Engineer: The target is the ribonuclease VapC from Cyanobacteriota, possibly just one domain of it. Its sequence is: MTTAFRCVVDASVAIKQFIRDPLSEKTIELFALLVEPETEFLVPDLFYIEMANILWKYLRAGQLTARQVQEALTFLEGYPLWVFSTVPLMREAVNLGIAYNLTAYDGSYVALAKRLDAPLLTLDRKLFEALATSSLAVFWFDDFPIP

The starting minibinder, 75 residues long, is: MNSGETAEERARRDAEELAERAAPYIESYEEDIEELEEANEEEPSDANEFIIDNYKELIPLYKKLYDKVLEVLER

Computed backbone of the complex, before any changes:
């Protein structure tokens, strides 16, 4: 409550607010921390297009309505996230991709977390496992205690 | 970050904005459930059932979020 909390979240975690999942309650609890004074959630700007693409896939499969998708996008736009341009991240994202066999997309999240000295929370198994031997603070969200 | 705004003033502004968005979001879900349940009675489908279940699982969680946000605003 009195401790500052910063994290980088990726779309694999954040999407659980809009698509039912056993971790939906935990994800909504995480994002409720945004109303606390010393809490900062950090994302690269591609995060928004990744979220939109996931919602679009559910809509295309008939598993969300167009109204649900538009309301989710409006809700997401309102979150006070700290949004970072990928332009200054792209070189490190590629370097991390080379080092750990990541996409540049995943590398951008890792690069941001590294630059800002903040934990990355993920539910992407390949990303988590690729960094398991590193010193980088990447956490499996299911195991991460909500502060 | 706004000059002169404290972290607590920013958190209160963020809470106000989140409350304003959460209420219409919950209402949208509740309206959609009614429509989808009527459609599913007439022509059941696995996709419609997924959508209905999605709404029914998430609504109580968003109501919980809304209540927490209102607590912050009442401080």
């Amino acid at each position: 409550m009195t401790t500052a909390f910063r994290c980088v979240v990726d779309a694999s975690v954040a999407i659980k607010q809009f698509i039912r999942d056993p971790l939906s309650e935990k994800t909504i609890e995480l994002f409720a921390l945004l109303v606390e004074p010393e809490t900062e959630f950090l994302v690269p700007d591609l995060f928004y297009i990744e979220m939109a693409n996931i919602l679009w896939k559910y809509l295309r499969a008939g598993q969300l309505t167009a109204r649900q998708v538009q309301e989710a996008l409006t809700f997401l736009e309102g979150y006070p996230l700290w949004v970072f341009s990928t332009v200054p991240l792209m070189r490190e994202a590629v370097n991390l991709g080379i080092a750990y066999n990541l996409t540049a997309y995943d590398g951008s999240y890792v690069a941001l977390a590294k630059r800002l000295d903040a934990p990355l929370l993920t539910l992407d198994r390949k990303l988590f496992e690729a960094l398991a031997t590193s010193s980088l603070a990447v956490f499996w969200f299911d195991d991460f205690p909500i502060p | 970050m706004n000059s002169g705004e404290t972290a607590e003033e920013r958190a209160r502004r963020d809470a106000e904005e989140l409350a304003e968005r959460a209420a219409p979001y919950i209402e949208s879900y509740e309206e959609d459930i009614e429509e989808l349940e009527e459609a599913n009675e007439e022509e059941p489908s696995d996709a419609n059932e997924f959508i209905i279940d999605n709404y029914k699982e998430l609504i109580p969680l968003y109501k919980k979020l809304y209540d927490k946000v209102l607590e912050v605003l009442e401080r």

Where does it sit?

Analyst: Its two helices cover a largely helical target surface, with hydrophobic F18, I28 and F75, charged R20, R67 and E71, and a loop around P37. All structures here are predicted, and the binding outcomes are computed from them, not measured.

Engineer: Call the best design so far the parent sequence. Binder L18 touches target F75 and Y79, while binder N54 and Y62 hydrogen-bond to the target backbone. Does predicted binding rise after L18->W, N54->F and Y62->F?

Analyst: No, it falls steeply. The mutant cannot be placed reliably, so its contacts are unknown. Losing two hydrogen-bonding side chains may matter, as may the added bulk.

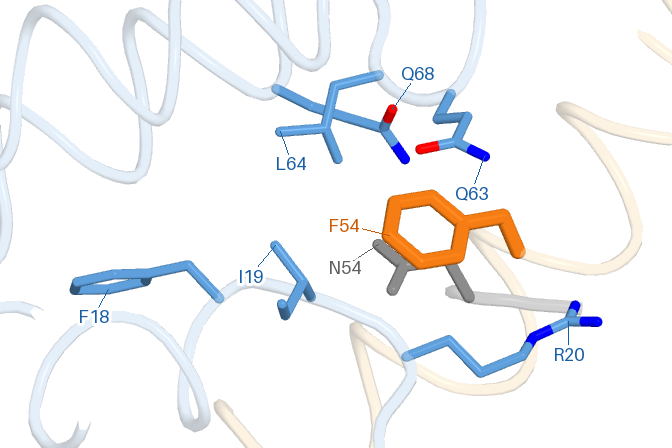
N54->F near target F18, I19 and R20, with the old side chain gray, the new one orange and target residues blue. Here and below, any dashes link polar atoms that lie close in one sampled model; the text goes by what most predictions agree on, which may be fewer bonds.

Engineer: Binder M1 touches target W82, L58 meets target Q17 and F18, and L65 meets target I28 and A32. What would you expect from M1->N, L58->W and L65->F?

Analyst: Expect weaker binding, most likely. W58 and F65 reach more of the target, but N1 lets go, and binder F50 and I51 lose target Q63. Local gains may come at the cost of fit elsewhere.

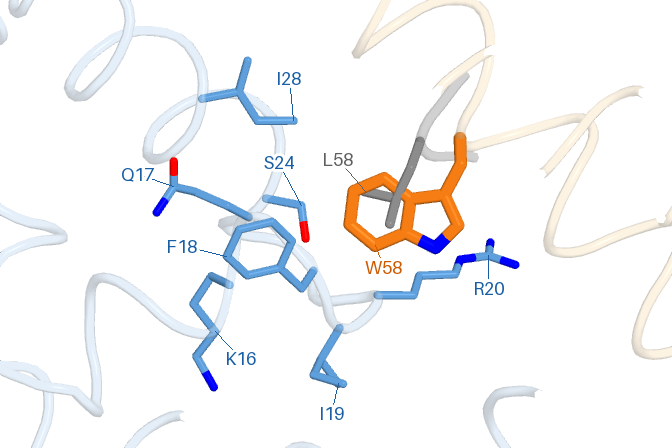
L58->W near target Q17, F18, R20 and S24.

Engineer: Binder D32 forms a salt bridge with target R67. Which is predicted to bind more tightly, the D32->Q mutant or the parent sequence?

Analyst: The mutant is, so it becomes the parent sequence. Q32 rests against target R67 and hydrogen-bonds to target E71. A neutral amide, able to donate hydrogen bonds, probably suits these mixed charges better.

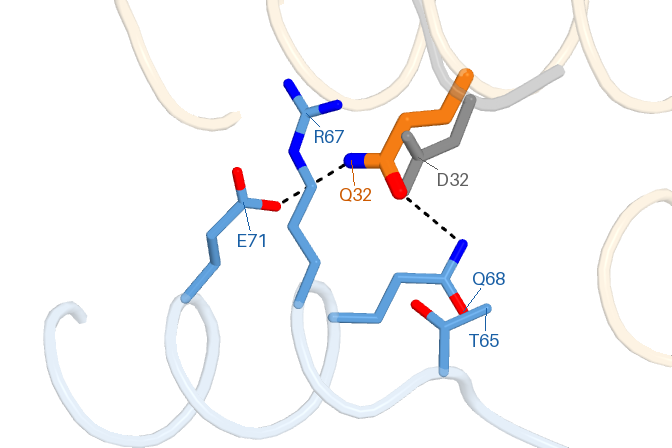
D32->Q beside target R67 and E71.

Engineer: Binder R21 hydrogen-bonds to the backbone of target T74 and lies against target F75 and G78. Is it fair to say R21->L outperforms the parent sequence?

Analyst: No, it is predicted to underperform. Leucine keeps the packing but cannot make the hydrogen bond, which probably explains the drop.

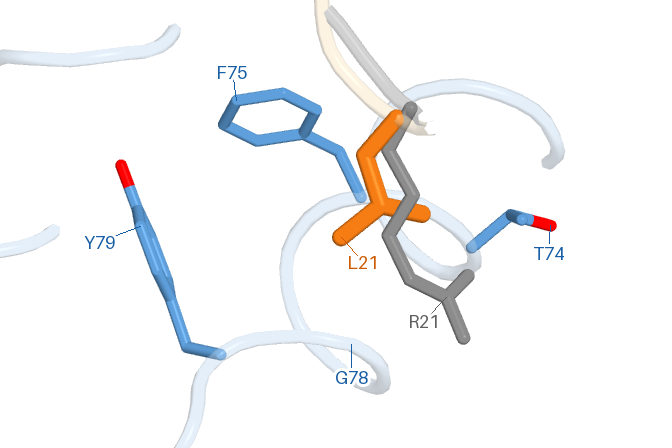
R21->L beside target T74, F75 and G78.

Engineer: Binder A15 touches target V35, A22 touches target F75, and S28 hydrogen-bonds to target R67 and E71. Would A15->L, A22->I and S28->E raise or lower predicted binding?

Analyst: Lower it sharply, the prediction says. L15 and I22 find no new partners. E28 forms a salt bridge with target R67 but sits near negatively charged target E71, so repulsion is a plausible contributor.

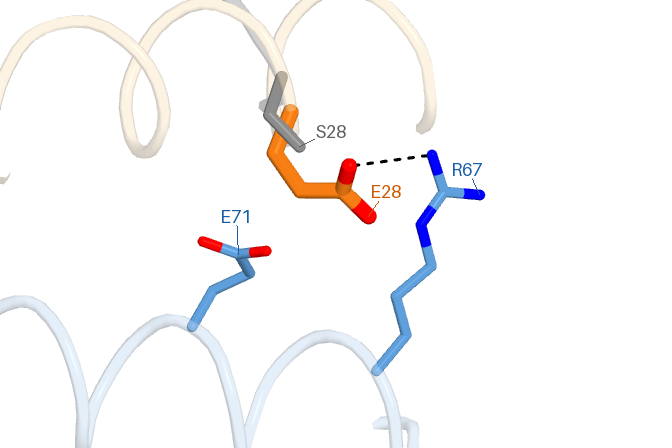
S28->E beside target R67 and E71.

Engineer: Binder D14 touches target P80, E20 has no stable contact, and A22 meets target F75. Does a mutant with D14->R, E20->G and A22->V gain or lose modelled affinity?

Analyst: It gains predicted affinity, and all three mutations carry forward. R14 hydrogen-bonds to the target backbone at L34, E36 and T39, while G20 stays off the interface and V22 keeps its partner. Arginine's reach and multiple donors probably suit those carbonyls, though its effect is not isolated.

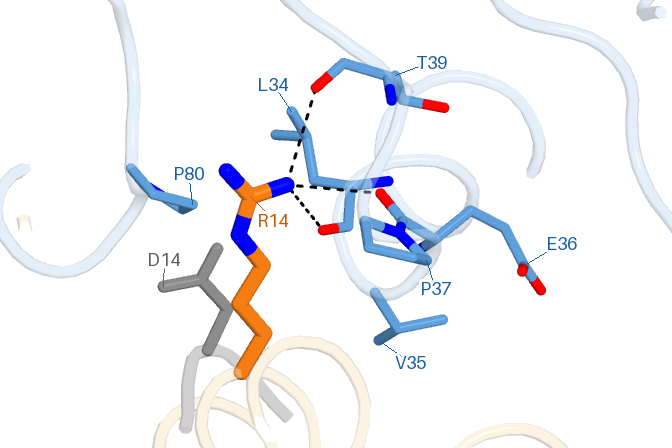
D14->R near target L34, E36, T39 and P80.

Engineer: Binder Y29 now touches and hydrogen-bonds to target Q68 and E71. Does predicted binding rise after Y29->H?

Analyst: Yes, computed binding rises, and H29 is kept. It only rests against target E71, without either hydrogen bond, so the contacts do not explain the gain.

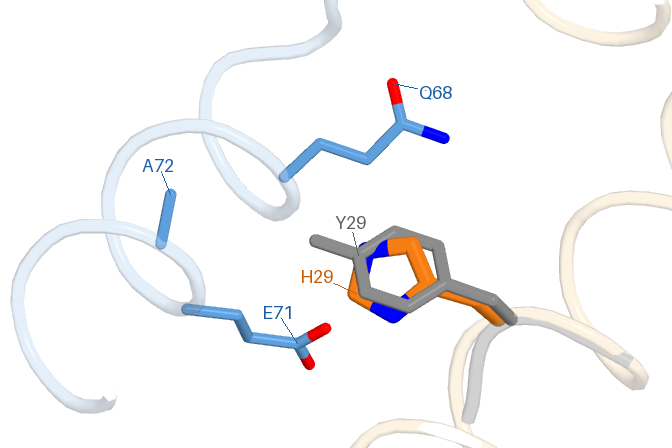
Y29->H near target Q68 and E71.

Engineer: Binder Y25 lies against target F18, E71 and F75. What would you expect from Y25->H?

Analyst: Expect weaker binding. H25 loses target F18, suggesting that the smaller, more polar ring covers this aromatic patch less well.

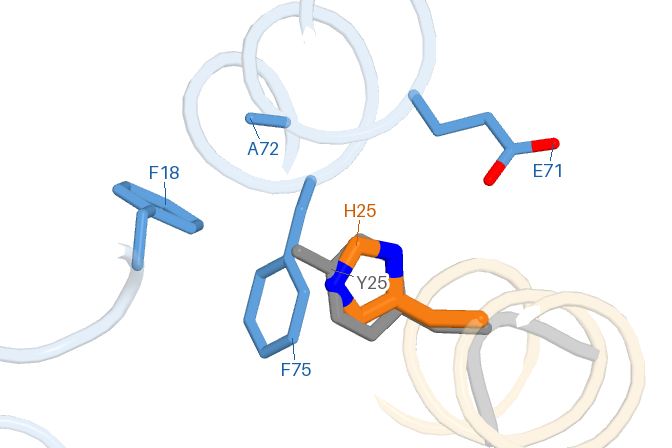
Y25->H near target F18, E71 and F75.

Engineer: Binder F50 touches target Y58 and Q63, I51 touches target Q63 and L64, and N54 bonds to the target backbone at F18 and R20. Which is expected to bind more tightly, the parent sequence or a mutant with F50->G, I51->F and N54->L?

Analyst: The parent sequence, by a wide predicted margin. G50 only grazes target R20, F51 adds target T65, and L54 meets target I19 and R20 without hydrogen bonds. Lost packing, lost polar contacts and glycine's tendency to loosen helices could all contribute.

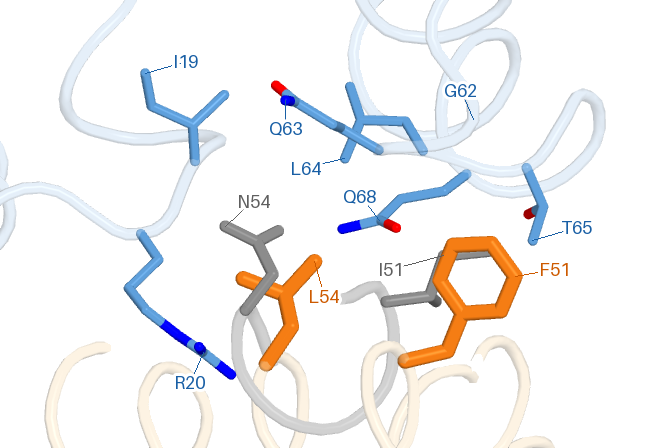
I51->F and N54->L near target I19, R20, Q63 and L64.

Engineer: Binder I51 touches target Q63 and L64, L61 meets target S24, E25 and I28, and L65 meets target I28 and A32. Does combining I51->F, L61->F and L65->F outperform the parent sequence?

Analyst: Yes, it is predicted to, and all three are kept. F51 adds target T65 and Q68, F61 keeps the same neighbours, and F65 adds target F31, F75 and Y79. The larger rings probably cover the surface more fully. F51 and F65 each appear in an earlier losing mutant, so a poor combination need not condemn every member.

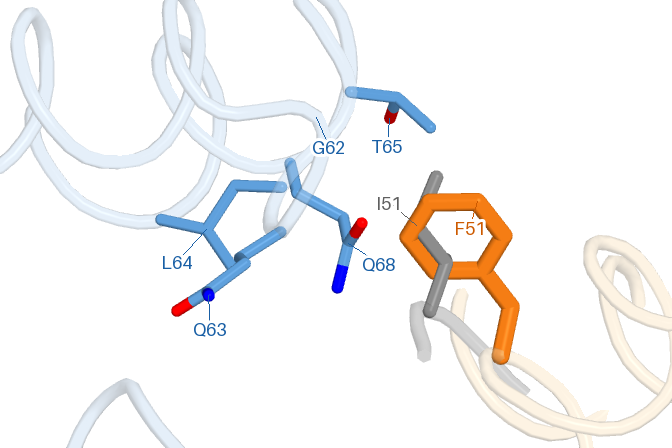
I51->F near target Q63, L64, T65 and Q68.

Engineer: Binder A15 grazes target V35, and N54 now only touches target R20. Binder Y62 bonds to the backbone of target Q17 and meets target I28 and F75. Would A15->E, N54->S and Y62->M raise or lower computed binding?

Analyst: They are predicted to lower it greatly. No dependable bound structure emerges. Losing tyrosine's ring and hydroxyl may matter, but there are no contacts to confirm that.

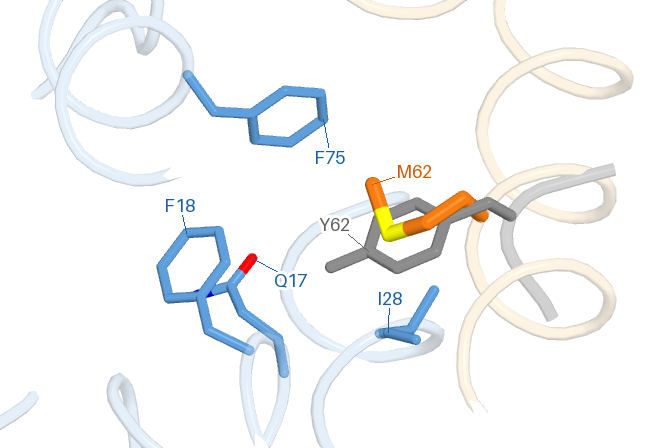
Y62->M near target Q17, I28 and F75.

Engineer: Binder A7 and A11 touch target P37, and Y25 meets target F18, E71 and F75. Is predicted affinity gained or lost with A7->P, A11->S and Y25->H?

Analyst: Modelled affinity is lost. P7 and S11 keep their partner, and S11 adds a hydrogen bond to the backbone of target V35. H25 loses both target phenylalanines, a plausible cause.

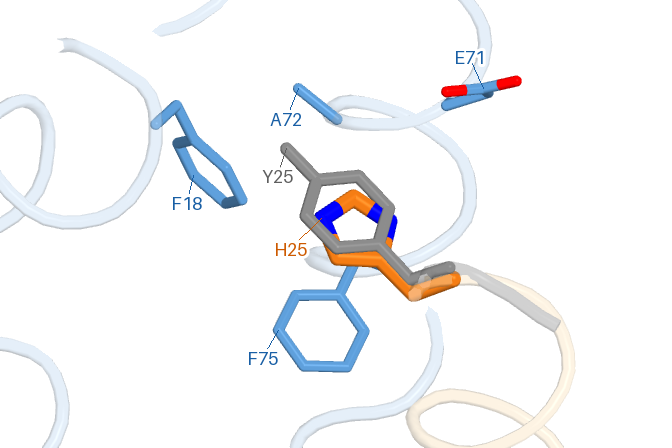
Y25->H beside target F18, E71, A72 and F75.

Engineer: Does computed binding rise after A11->S alone, where the binder's alanine touches target P37?

Analyst: No, predicted binding stays about flat, so A11 remains. Serine again bonds to the backbone of target V35, perhaps only repaying the cost of taking its hydroxyl out of water.

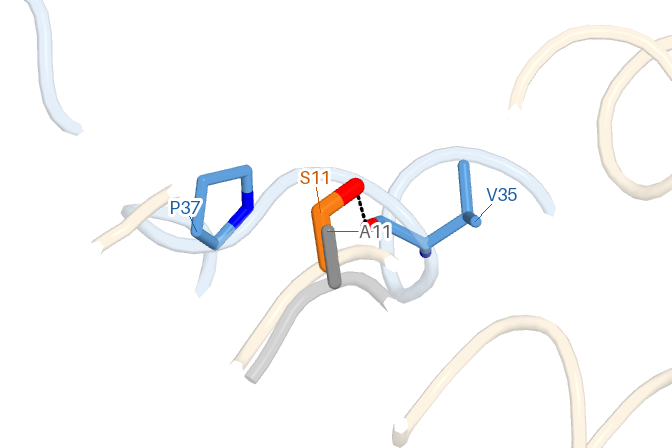
A11->S beside target V35 and P37.

Engineer: Binder R14 bonds to the target backbone around E36, Q32 bonds to target E71, and F65 covers the patch around target F31. What would you expect from R14->D, Q32->D and F65->L?

Analyst: Expect much weaker binding. D14 touches only target P80, D32 trades its hydrogen bond for a salt bridge with target R67, and L65 keeps only target A32 and F75. These reversions probably weaken several parts of the interface at once.

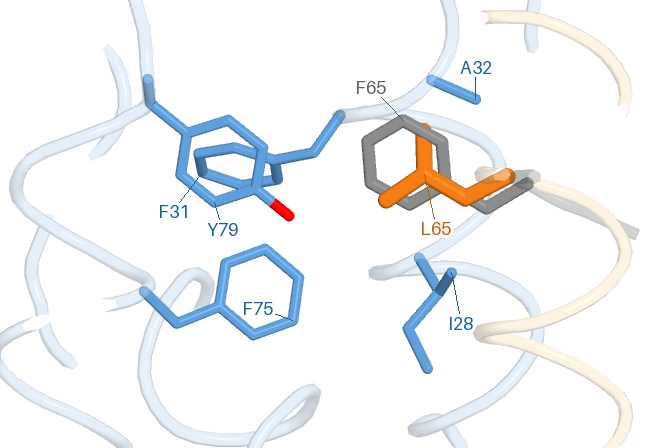
F65->L near target I28, F31, A32, F75 and Y79.

Engineer: Binder Y25 still meets target F18, E71 and F75. Which is expected to bind more tightly, the current parent sequence or its single Y25->H mutant?

Analyst: The parent sequence is predicted to. H25 retains only target E71, again suggesting that tyrosine's aromatic packing matters.

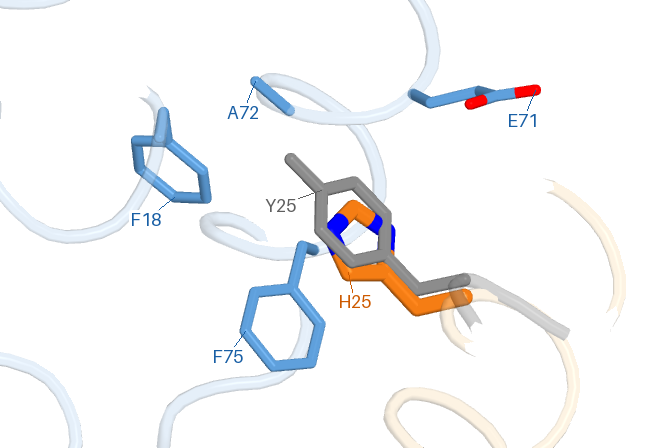
Y25->H with target F18, E71 and F75.

Engineer: Binder F51 lies along target Q63, L64, T65 and Q68, while binder F61 and F65 both meet target I28 and its neighbours. Is it fair to say that F51->M, F61->L and F65->L together outperform the parent sequence?

Analyst: No, the mutant underperforms in the prediction. M51 loses target Q68, L61 keeps its partners, and L65 loses target F31, F75 and Y79. Reduced coverage is the likely reason.

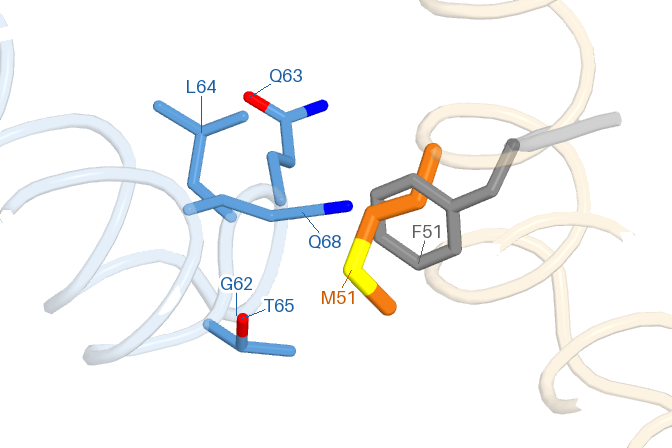
F51->M near target Q63, L64, T65 and Q68.

Engineer: Binder R14 touches target P37 and P80 besides making its backbone bonds, E35 forms a salt bridge with target R67, and F51 lies around target L64. Would R14->K, E35->R and F51->Y raise or lower predicted binding?

Analyst: They are expected to lower it. K14 keeps the backbone bonds but loses both prolines, and R35 puts positive charge beside target R67. Y51 bonds to the backbone of target G62 but loses target Q63 and Q68. Repulsion and lost packing may both count.

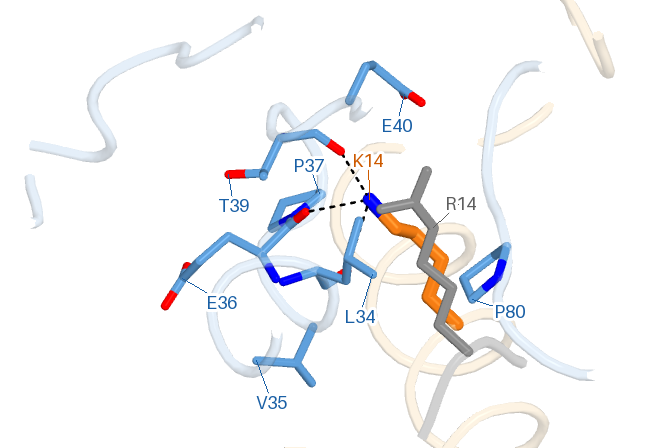
R14->K near target L34, E36, P37, T39 and P80.

Engineer: Which design is best overall?

Analyst: The one carrying D14->R, E20->G, A22->V, Y29->H, D32->Q, I51->F, L61->F and L65->F. It is predicted to bind far better than the start, with a confidently modelled interface. Its sequence is: MNSGETAEERARRRAEELAGRVAPYIESHEEQIEELEEANEEEPSDANEFFIDNYKELIPFYKKFYDKVLEVLER

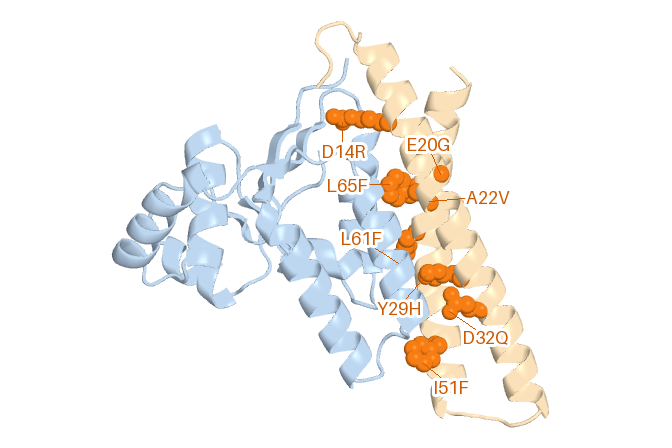
The final complex, with the target pale blue, the binder pale orange and side chains that differ from the start as orange spheres.

Engineer: What does this target want from a binder?

Analyst: The predictions favor broad aromatic coverage: binder Y25 against target F18 and F75, binder F61, Y62 and F65 around target I28, and binder F51 beside target L64. Of these, only Y25 is tested alone.

Around that core, they favor hydrogen-bond donors: arginines at binder positions 14 and 21 to reach the target backbone, and neutral S28 and Q32 facing the target's R67 and E71 pair. Binder E31 and E35 supply negative charge to target R67, and histidine is preferred to tyrosine at binder position 29 for unclear reasons.

They argue against acids close to target E71, positive charge beside target R67, and shrinking the aromatic side chains of the core. Every mutant replacing binder N54 or Y62 has far weaker predicted binding, though always alongside other mutations, so keeping both is the cautious choice.